Designing a minibinder against an acyl carrier protein from Streptomycetaceae

Target, the acyl carrier protein: MTDSHSVLFTDLRAILVEELRFPAAQITPTAPVHDLEFDSLARMELSVALEHRLGICVLPETLHAVETLHDIITLVQVAMTPSAPPAGDPE

Starting binder: SRLRRRAEALVAGVKDPEDRRILMNFYIDLLEMTEKAERSKRARRRLKRFLRTVIVLAGQKAERSPAARTQLEISEAFFDYLDALD

In silico complex, binder last:
Amino acid sequence: MTDSHSVLFTDLRAILVEELRFPAAQITPTAPVHDLEFDSLARMELSVALEHRLGICVLPETLHAVETLHDIITLVQVAMTPSAPPAGDPE
Amino acid sequence: SRLRRRAEALVAGVKDPEDRRILMNFYIDLLEMTEKAERSKRARRRLKRFLRTVIVLAGQKAERSPAARTQLEISEAFFDYLDALD
Repeated sequence: MTDSHSVLFTDLRAILVEELRFPAAQITPTAPVHDLEFDSLARMELSVALEHRLGICVLPETLHAVETLHDIITLVQVAMTPSAPPAGDPE
Repeated sequence: SRLRRRAEALVAGVKDPEDRRILMNFYIDLLEMTEKAERSKRARRRLKRFLRTVIVLAGQKAERSPAARTQLEISEAFFDYLDALD
């Protein structure tokens, strides 16, 4: 649990269990959000909790498109990354 | 309807168009959640818990952010309405 992904998942898991009241056993990185009650209130609750706990802005409409909890970690990692130059380098 | 008129007036008073859009979406979602909360004690407790959190966080920013002030006032109005149903 020493890389940034593992630390962020620990924080996300705590938010989902403690604040959104999801069953802890269902909270794994590959869990589909479809298997959770990830309704519009849950997306608003998560958006607010992310701002409060992590100081980042992830709007509820952005969360609407996620398919797994890993997708949420990706959004959080992007939002927490200090501004890097735009990727002007094509891949 | 008194709640709806107040909330709509508050959103309309927000000058920044992006803030107004975000607050309108917040209001529309709250209306939907409130309809469910009128018929379900579990949904009402969940929504009130959420609104209590928003009131604290928006309140911390309200003096320096008109959008946060508006979010605070809308959240307080919906919370008071839901609290009166209990």

All structures and effects on binding described here were predicted by computation, and none was measured in an experiment.

1. The first variant carried two mutations in helix 3 of the binder, R49->W and F50->L. R49 had lain near the target's R21, another positive side chain, and F50 had packed against the target's L41, M44, E45 and V48. Predicted binding was reduced, and the starting design was kept. The variant could not be placed on the target with confidence, so its contacts were unknown. Leucine may have been too small to cover the patch under the phenyl ring, or tryptophan may have suited its charged surroundings poorly, but the two effects could not be separated.

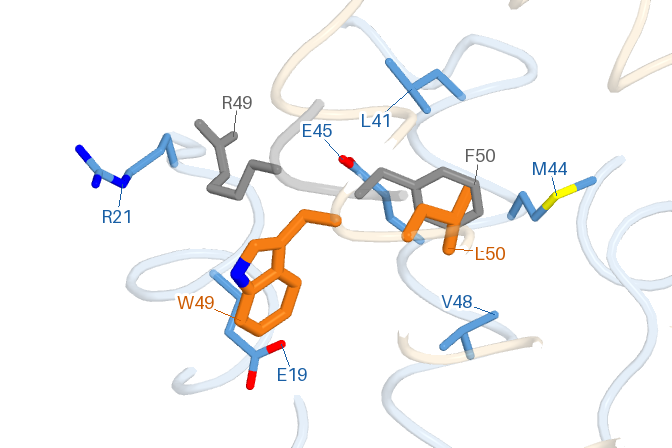
F50->L and R49->W near the target's E19, R21, L41, M44, E45 and V48, with old side chains in gray, new ones in orange and target residues in blue. Here and below, any dashes link polar atoms that lie close in one sampled model; some don't hold up in repeat predictions, and the text doesn't count them.

2. In helix 2 of the binder, R21->Y replaced an arginine that had formed a salt bridge with the target's E61. The mutation was predicted to be harmless but brought no gain, and the starting design remained the best so far. The tyrosine found no lasting contact with the target. This suggested that the salt bridge contributed little, as is common for charge pairs that water can reach easily.

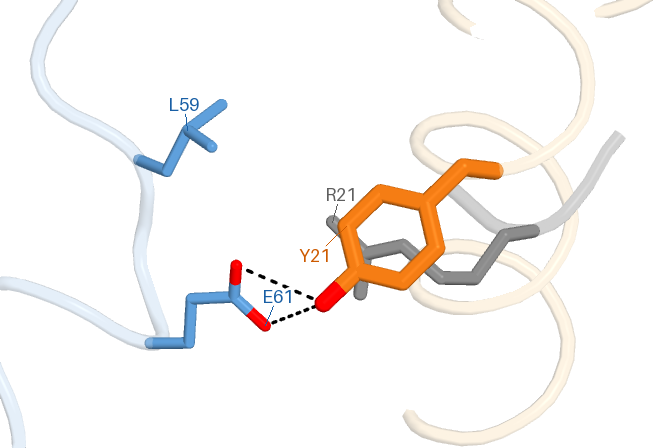
R21->Y with the target's L59 and E61.

3. The binder's M33->N, in helix 2, was combined with S75->A, in helix 4. M33 had rested against the target's L41 and M44, while S75 had no regular contact with the target. The modelled interaction got much stronger, and this variant became the best design so far, with both mutations carried forward. N33 formed a hydrogen bond to the target's S40, and A75 stayed out of the interface. A short amide paired with a serine hydroxyl plausibly fixed helix 2 in place more precisely than a flexible methionine had. However, alanine favors helices and might have steadied the binder's fold, so the gain belonged to the pair.

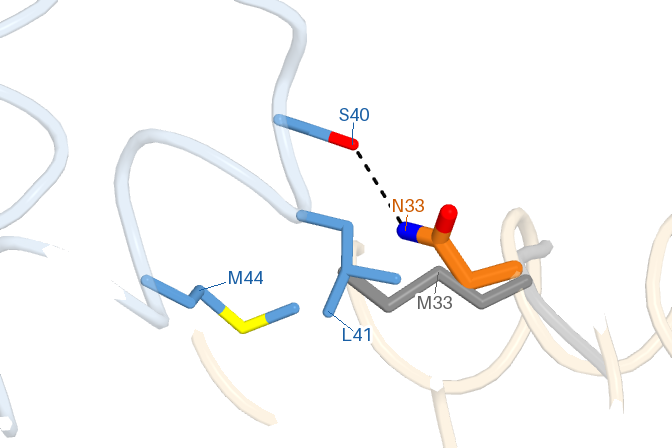
M33->N with the target's S40, L41 and M44.

4. Next came D29->L in binder helix 2, together with F50->K in helix 3. D29 had packed on the target's M44, and F50 had covered the same methionine along with L41, E45 and V48. This variant fell far behind in the prediction and was discarded. No reliable binding arrangement emerged. A likely cost was putting a charged, flexible lysine on a largely nonpolar patch, where it would have to shed water, although the loss of the aspartate could also have contributed.

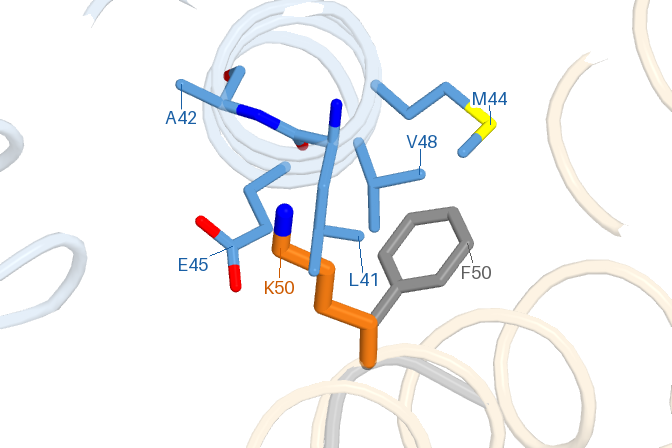
F50->K, laid onto the earlier design's pose, with the target's L41, A42, M44, E45 and V48.

5. Two mutations were made in binder helix 2, L30->A and E32->P. The old residues had only grazed the target, L30 at M44 and E32 at S40. Predicted binding was greatly reduced, and neither mutation was kept. A30 still brushed M44, and P32 had no stable contact. Such small changes at the interface did not account for so large a loss. Proline lacks the backbone hydrogen that a helix needs and may have distorted the stretch next to the binder's N33, while the smaller alanine may have loosened the binder's own packing.

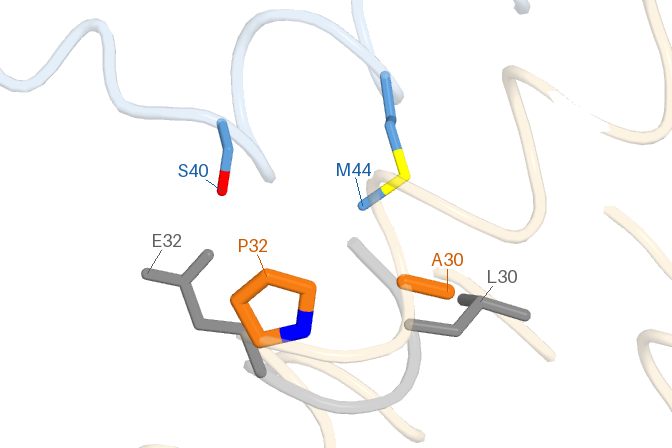
L30->A and E32->P with the target's S40 and M44.

6. The mutation E35->R reversed a charge in binder helix 2, at a position with no persistent target contact. Predicted binding was unchanged, and the best design so far kept E35. The arginine did not engage the target either. Although the target carried many acidic residues, extra positive charge apparently achieved little without a partner in reach.

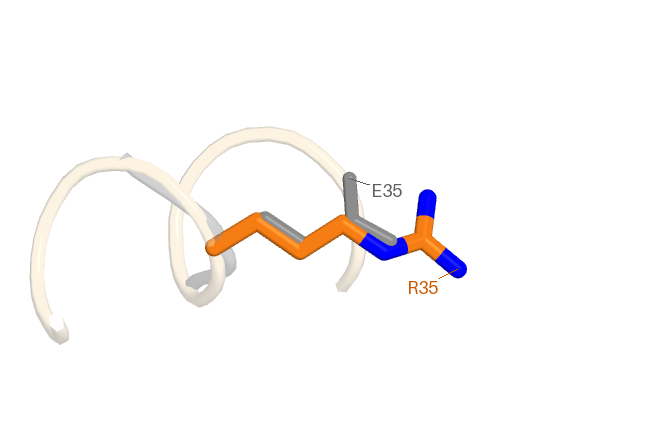
E35->R, with no target residue close enough to be drawn.

7. Binder D29, which lay against the target's M44, was changed on its own by D29->P. The variant underperformed in silico and was set aside. P29 still packed on M44. Elsewhere, the binder's N25 came to rest on the target's E61 and made hydrogen bonds to it, including to its backbone, while the binder's F26 lost its contact with M44. This rearrangement suggested that proline had bent or shifted helix 2, and that the new hydrogen bonds did not repay the cost.

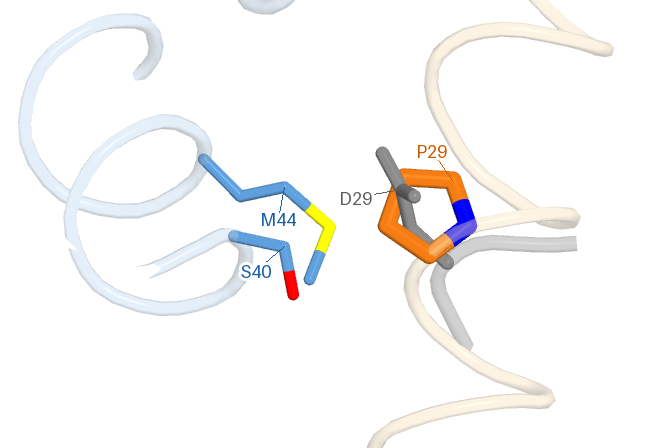
D29->P with the target's S40 and M44.

8. This variant paired N33->S with F50->Y in the binder. N33 had supplied the hydrogen bond to the target's S40, and F50 had sat on the target's L41, M44, E45 and V48. The pair was predicted to be harmful and was not carried forward. S33 made no hydrogen bond to S40 and only skimmed L41 and M44, while Y50 kept M44, E45 and V48 but lost L41. The binder's L57 gained packing on the target's E51, and its F26 moved off M44. Serine was probably too short to stand in for asparagine, and the tyrosine hydroxyl may have displaced the ring, so either mutation could have been responsible.

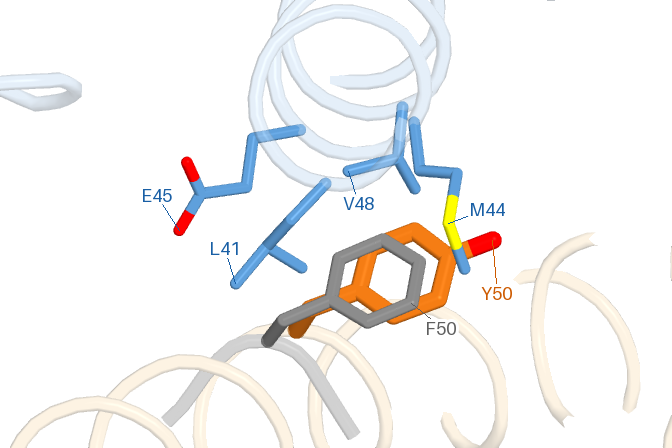
F50->Y with the target's L41, M44, E45 and V48.

9. With D29->F, a large aromatic ring replaced the small binder aspartate beside the target's M44. The modelled interaction got weaker, so D29 stayed. F29 packed on both L41 and M44, and the binder's R42 formed a salt bridge with the target's E37. Meanwhile, the earlier part of helix 2 let go: binder R21 lost target E61, I22 lost L59, and F26 lost M44. The ring may have propped the helix away from the target. Enlarging one residue's nonpolar contact evidently did not guarantee a better fit overall.

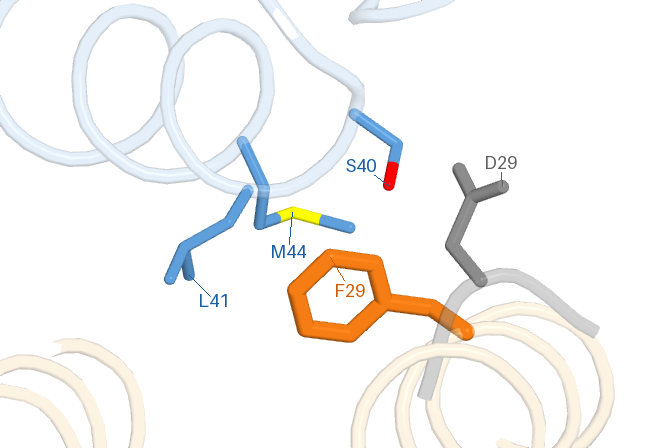
D29->F with the target's S40, L41 and M44.

10. The mutation I22->V removed one carbon from a binder helix 2 residue that packed against L59, in a loop of the target. The variant came out level in the prediction, and the best design so far retained I22. Valine packed on L59 as well. Both side chains are branched and nonpolar, and the smaller one seemed sufficient for this contact.

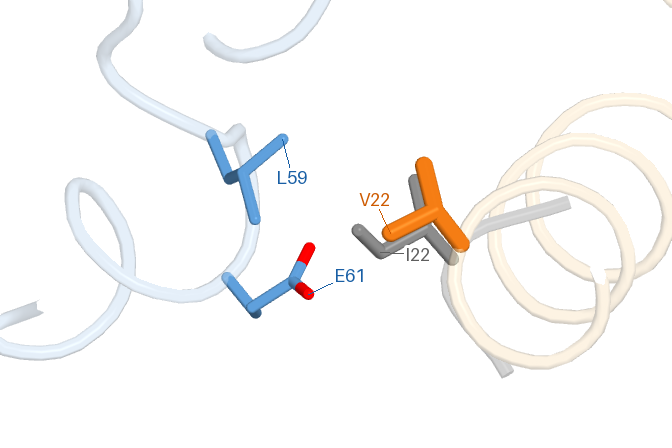
I22->V with the target's L59 and E61.

11. In the same binder helix, F26->Q exchanged an aromatic ring that lay on the target's M44 for a polar amide. This was predicted to be harmless, though no improvement, and it was not adopted. Q26 made only marginal contact with M44, but the binder's L30 now packed against that methionine and may have compensated. The ring therefore appeared dispensable, which also made its lost contact an unlikely sole explanation for variants 7, 8 and 9.

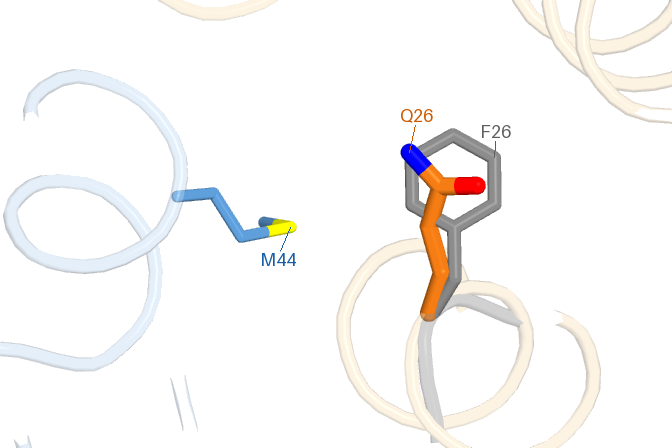
F26->Q with the target's M44.

12. Two mutations in binder helix 3, V54->A and L57->R, were made together. V54 had lightly touched the target's V48, and L57 had packed against the target's H52. The variant outperformed the best design so far in silico and took its place, carrying both mutations forward. A54 had no steady contact, whereas R57 kept the packing on H52 and added a hydrogen bond to it. The binder's L30 also settled onto the target's M44. Arginine can lay its long chain against a ring while its tip donates hydrogen bonds, which may have suited this polar part of the target. The smaller alanine may also have let the helices seat better, and neither mutation was tested alone.

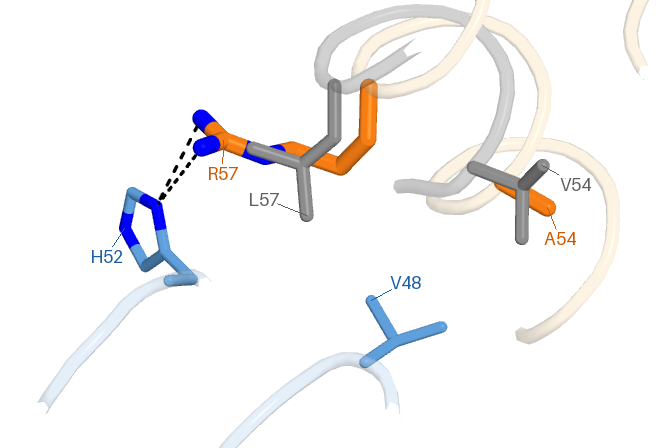
L57->R and V54->A with the target's V48 and H52.

13. The mutation R46->L was made in binder helix 3. The arginine had formed salt bridges with the target's D39 and E45 while packing against L41. Predicted binding dropped sharply, and R46 was retained. The variant had no trustworthy docked position. Leucine could in principle supply nonpolar contact with L41, but it could not pair with either carboxylate, so the charge pairing was probably central to holding the binder in place.

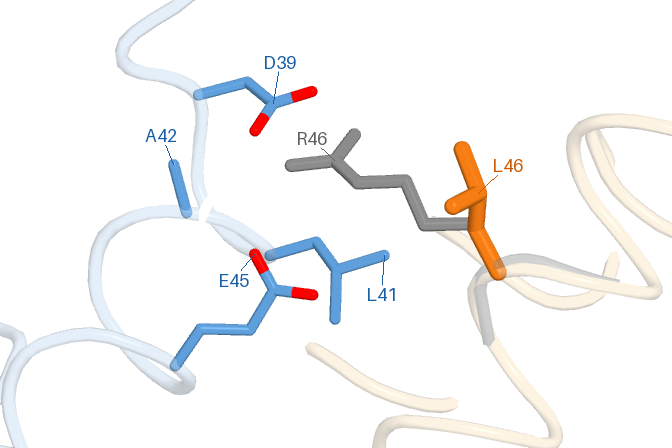
R46->L, laid onto the earlier design's pose, with the target's D39, L41, A42 and E45.

14. The binder's R57->Q was combined with R64->I, both in helix 3. R57 had packed on the target's H52 and hydrogen-bonded to it, and R64 had no consistent target contact. Predicted binding was essentially unchanged, and the best design so far stood. Q57 turned to the target's E51, with both packing and a hydrogen bond, while I64 made no regular contact. Position 57 thus seemed to accept another long polar side chain, without strictly needing a positive charge or H52 as its partner.

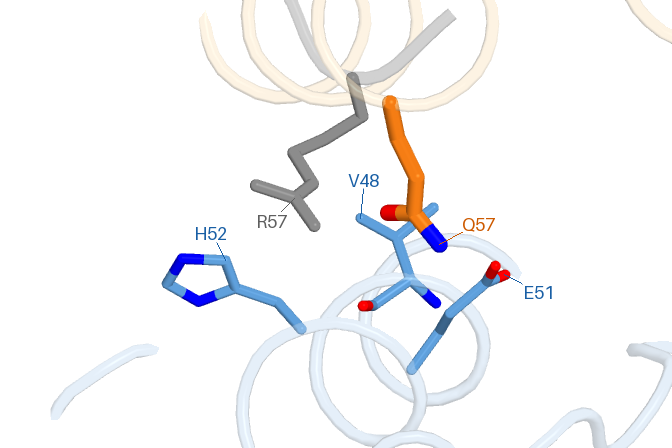
R57->Q with the target's V48, E51 and H52.

15. Binder position 46 was changed again, by R46->Y, removing the arginine that bridged the target's D39 and E45 and leaned on L41. The mutation was predicted to be very harmful and was dropped. As with leucine, the model could not settle on a dependable complex. Tyrosine offered bulk and a hydrogen-bonding hydroxyl, but no positive charge. Taken together, the two replacements suggested that this acidic site called for a long, positively charged side chain.

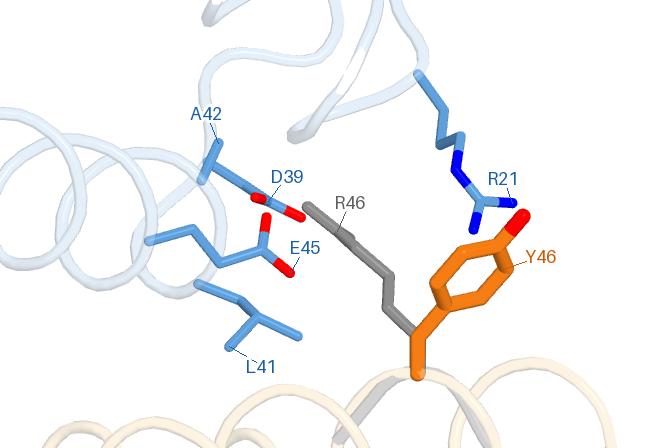
R46->Y, laid onto the earlier design's pose, with the target's R21, D39, L41, A42 and E45.

16. The neighboring binder residue, which packed on the target's L41, underwent L47->M. The modelled interaction got neither stronger nor weaker, and L47 stayed. Methionine touched L41 only lightly. Since the looser contact carried no evident cost, this position probably played a supporting role and could take either nonpolar side chain.

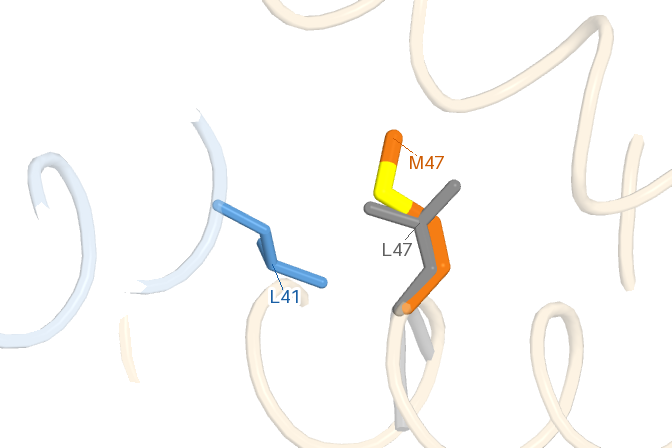
L47->M with the target's L41.

17. The mutation R49->K preserved the positive charge of a binder helix 3 residue that lay close to the target's own R21. The variant came out behind in the prediction and was not kept. K49 had no stable contact with the target. Simple repulsion between like charges did not explain this, since moving out of contact should then have helped. Arginine's flat guanidinium group can stack against another arginine and reach nearby carboxylates, which lysine's shorter chain and compact tip may not have managed. A preference for arginine was also consistent with variant 1.

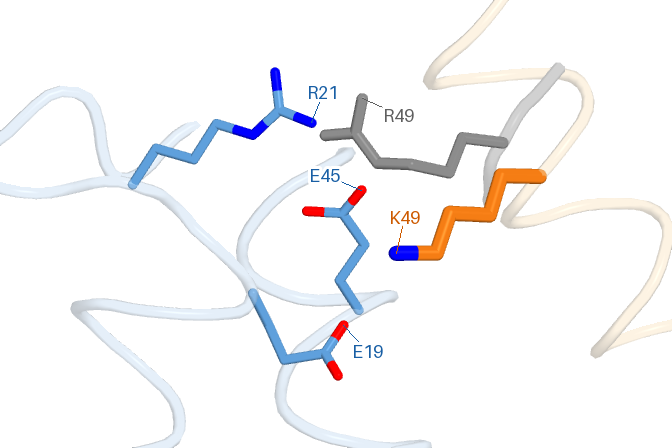
R49->K with the target's E19, R21 and E45.

18. Further along binder helix 3, Q60->E added a negative charge at a position that had no sustained contact with the target. Predicted binding was improved, and this variant became the best design so far. E60 only brushed the target's H52, and the binder's R49 now packed against the target's R21. These modest changes did not clearly explain the gain. The glutamate may have interacted favorably with the histidine, or steadied its own helix by pairing with the binder's R57 or R64, each about a turn away.

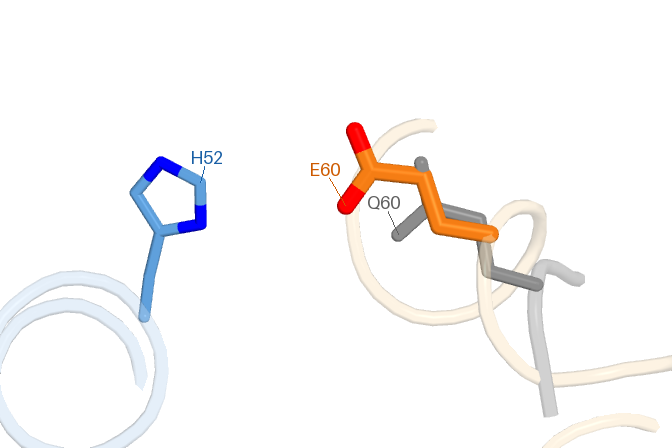
Q60->E with the target's H52.

19. The mutations D29->I and N33->L made binder helix 2 more hydrophobic. D29 had packed on the target's M44, and N33 had hydrogen-bonded to the target's S40. The variant underperformed in silico, and neither mutation was carried forward. I29 packed on M44 and P60, and L33 packed on S40 and L41 without the hydrogen bond. The binder's R57 gained a salt bridge with the target's E19, but binder R21 lost E61, L30 lost M44, and L47 lost L41. The bulkier pair probably shifted the binder on the target. Blame could not be assigned to one mutation, though the result agreed with the earlier variants that had replaced D29 or N33.

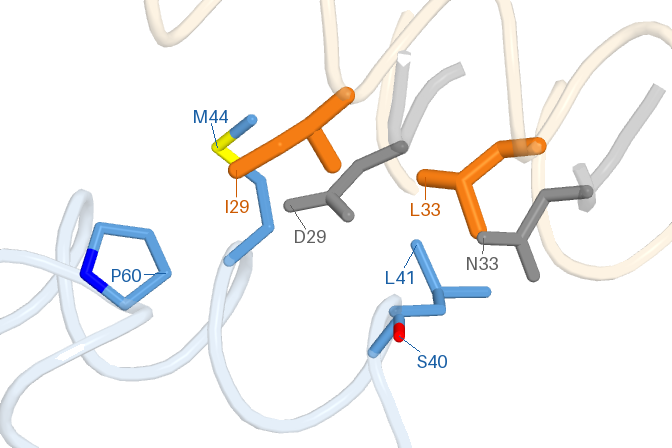
D29->I and N33->L with the target's S40, L41, M44 and P60.

The best design overall was variant 18, which carried M33->N, V54->A, L57->R, Q60->E and S75->A. It came out far ahead of the starting design in the prediction, and its interface was modelled with confidence.

Final binder: SRLRRRAEALVAGVKDPEDRRILMNFYIDLLENTEKAERSKRARRRLKRFLRTAIVRAGEKAERSPAARTQLEIAEAFFDYLDALD

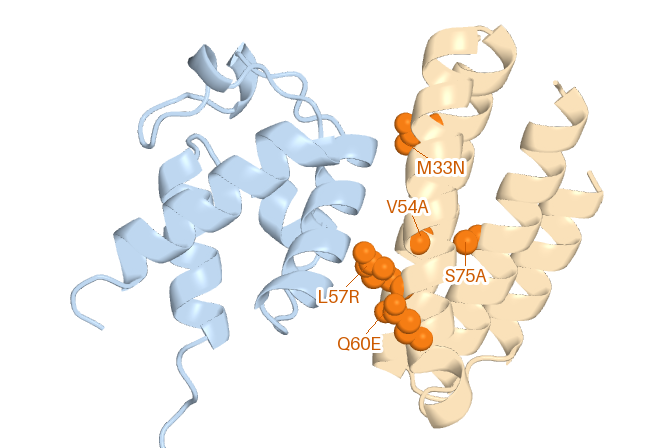
The whole final complex, with the target in pale blue, the binder in pale orange and the side chains that differ from the start as orange spheres.

For this target, the predictions favored a binder that covered the nonpolar patch of L41, M44 and V48 and paired with the polar groups around it. The clearest preference was for arginine at binder position 46, bridging the target's D39 and E45. Arginine was also preferred to lysine at position 49, where the final design packed it on the target's R21 and paired it with E45. Phenylalanine at position 50 lay across the patch, and every variant that replaced it fell behind, although each carried a second mutation. On helix 2, the favored residues were a small aspartate at 29, against the target's M44, and an asparagine at 33, hydrogen-bonded to S40.

Near the target's E51 and H52, the predictions favored a long polar side chain at binder position 57, in a design with alanine at 54, and a glutamate at 60. The binder's K61 formed a salt bridge with E51 but was never varied. Binder positions 21, 22, 26, 35 and 47 tolerated the replacements tried. The changes to avoid, according to the predictions, were removing the charge at 46, replacing the phenyl ring at 50, putting proline into helix 2, and swapping the small polar residues at 29 and 33 for bulky hydrophobic ones.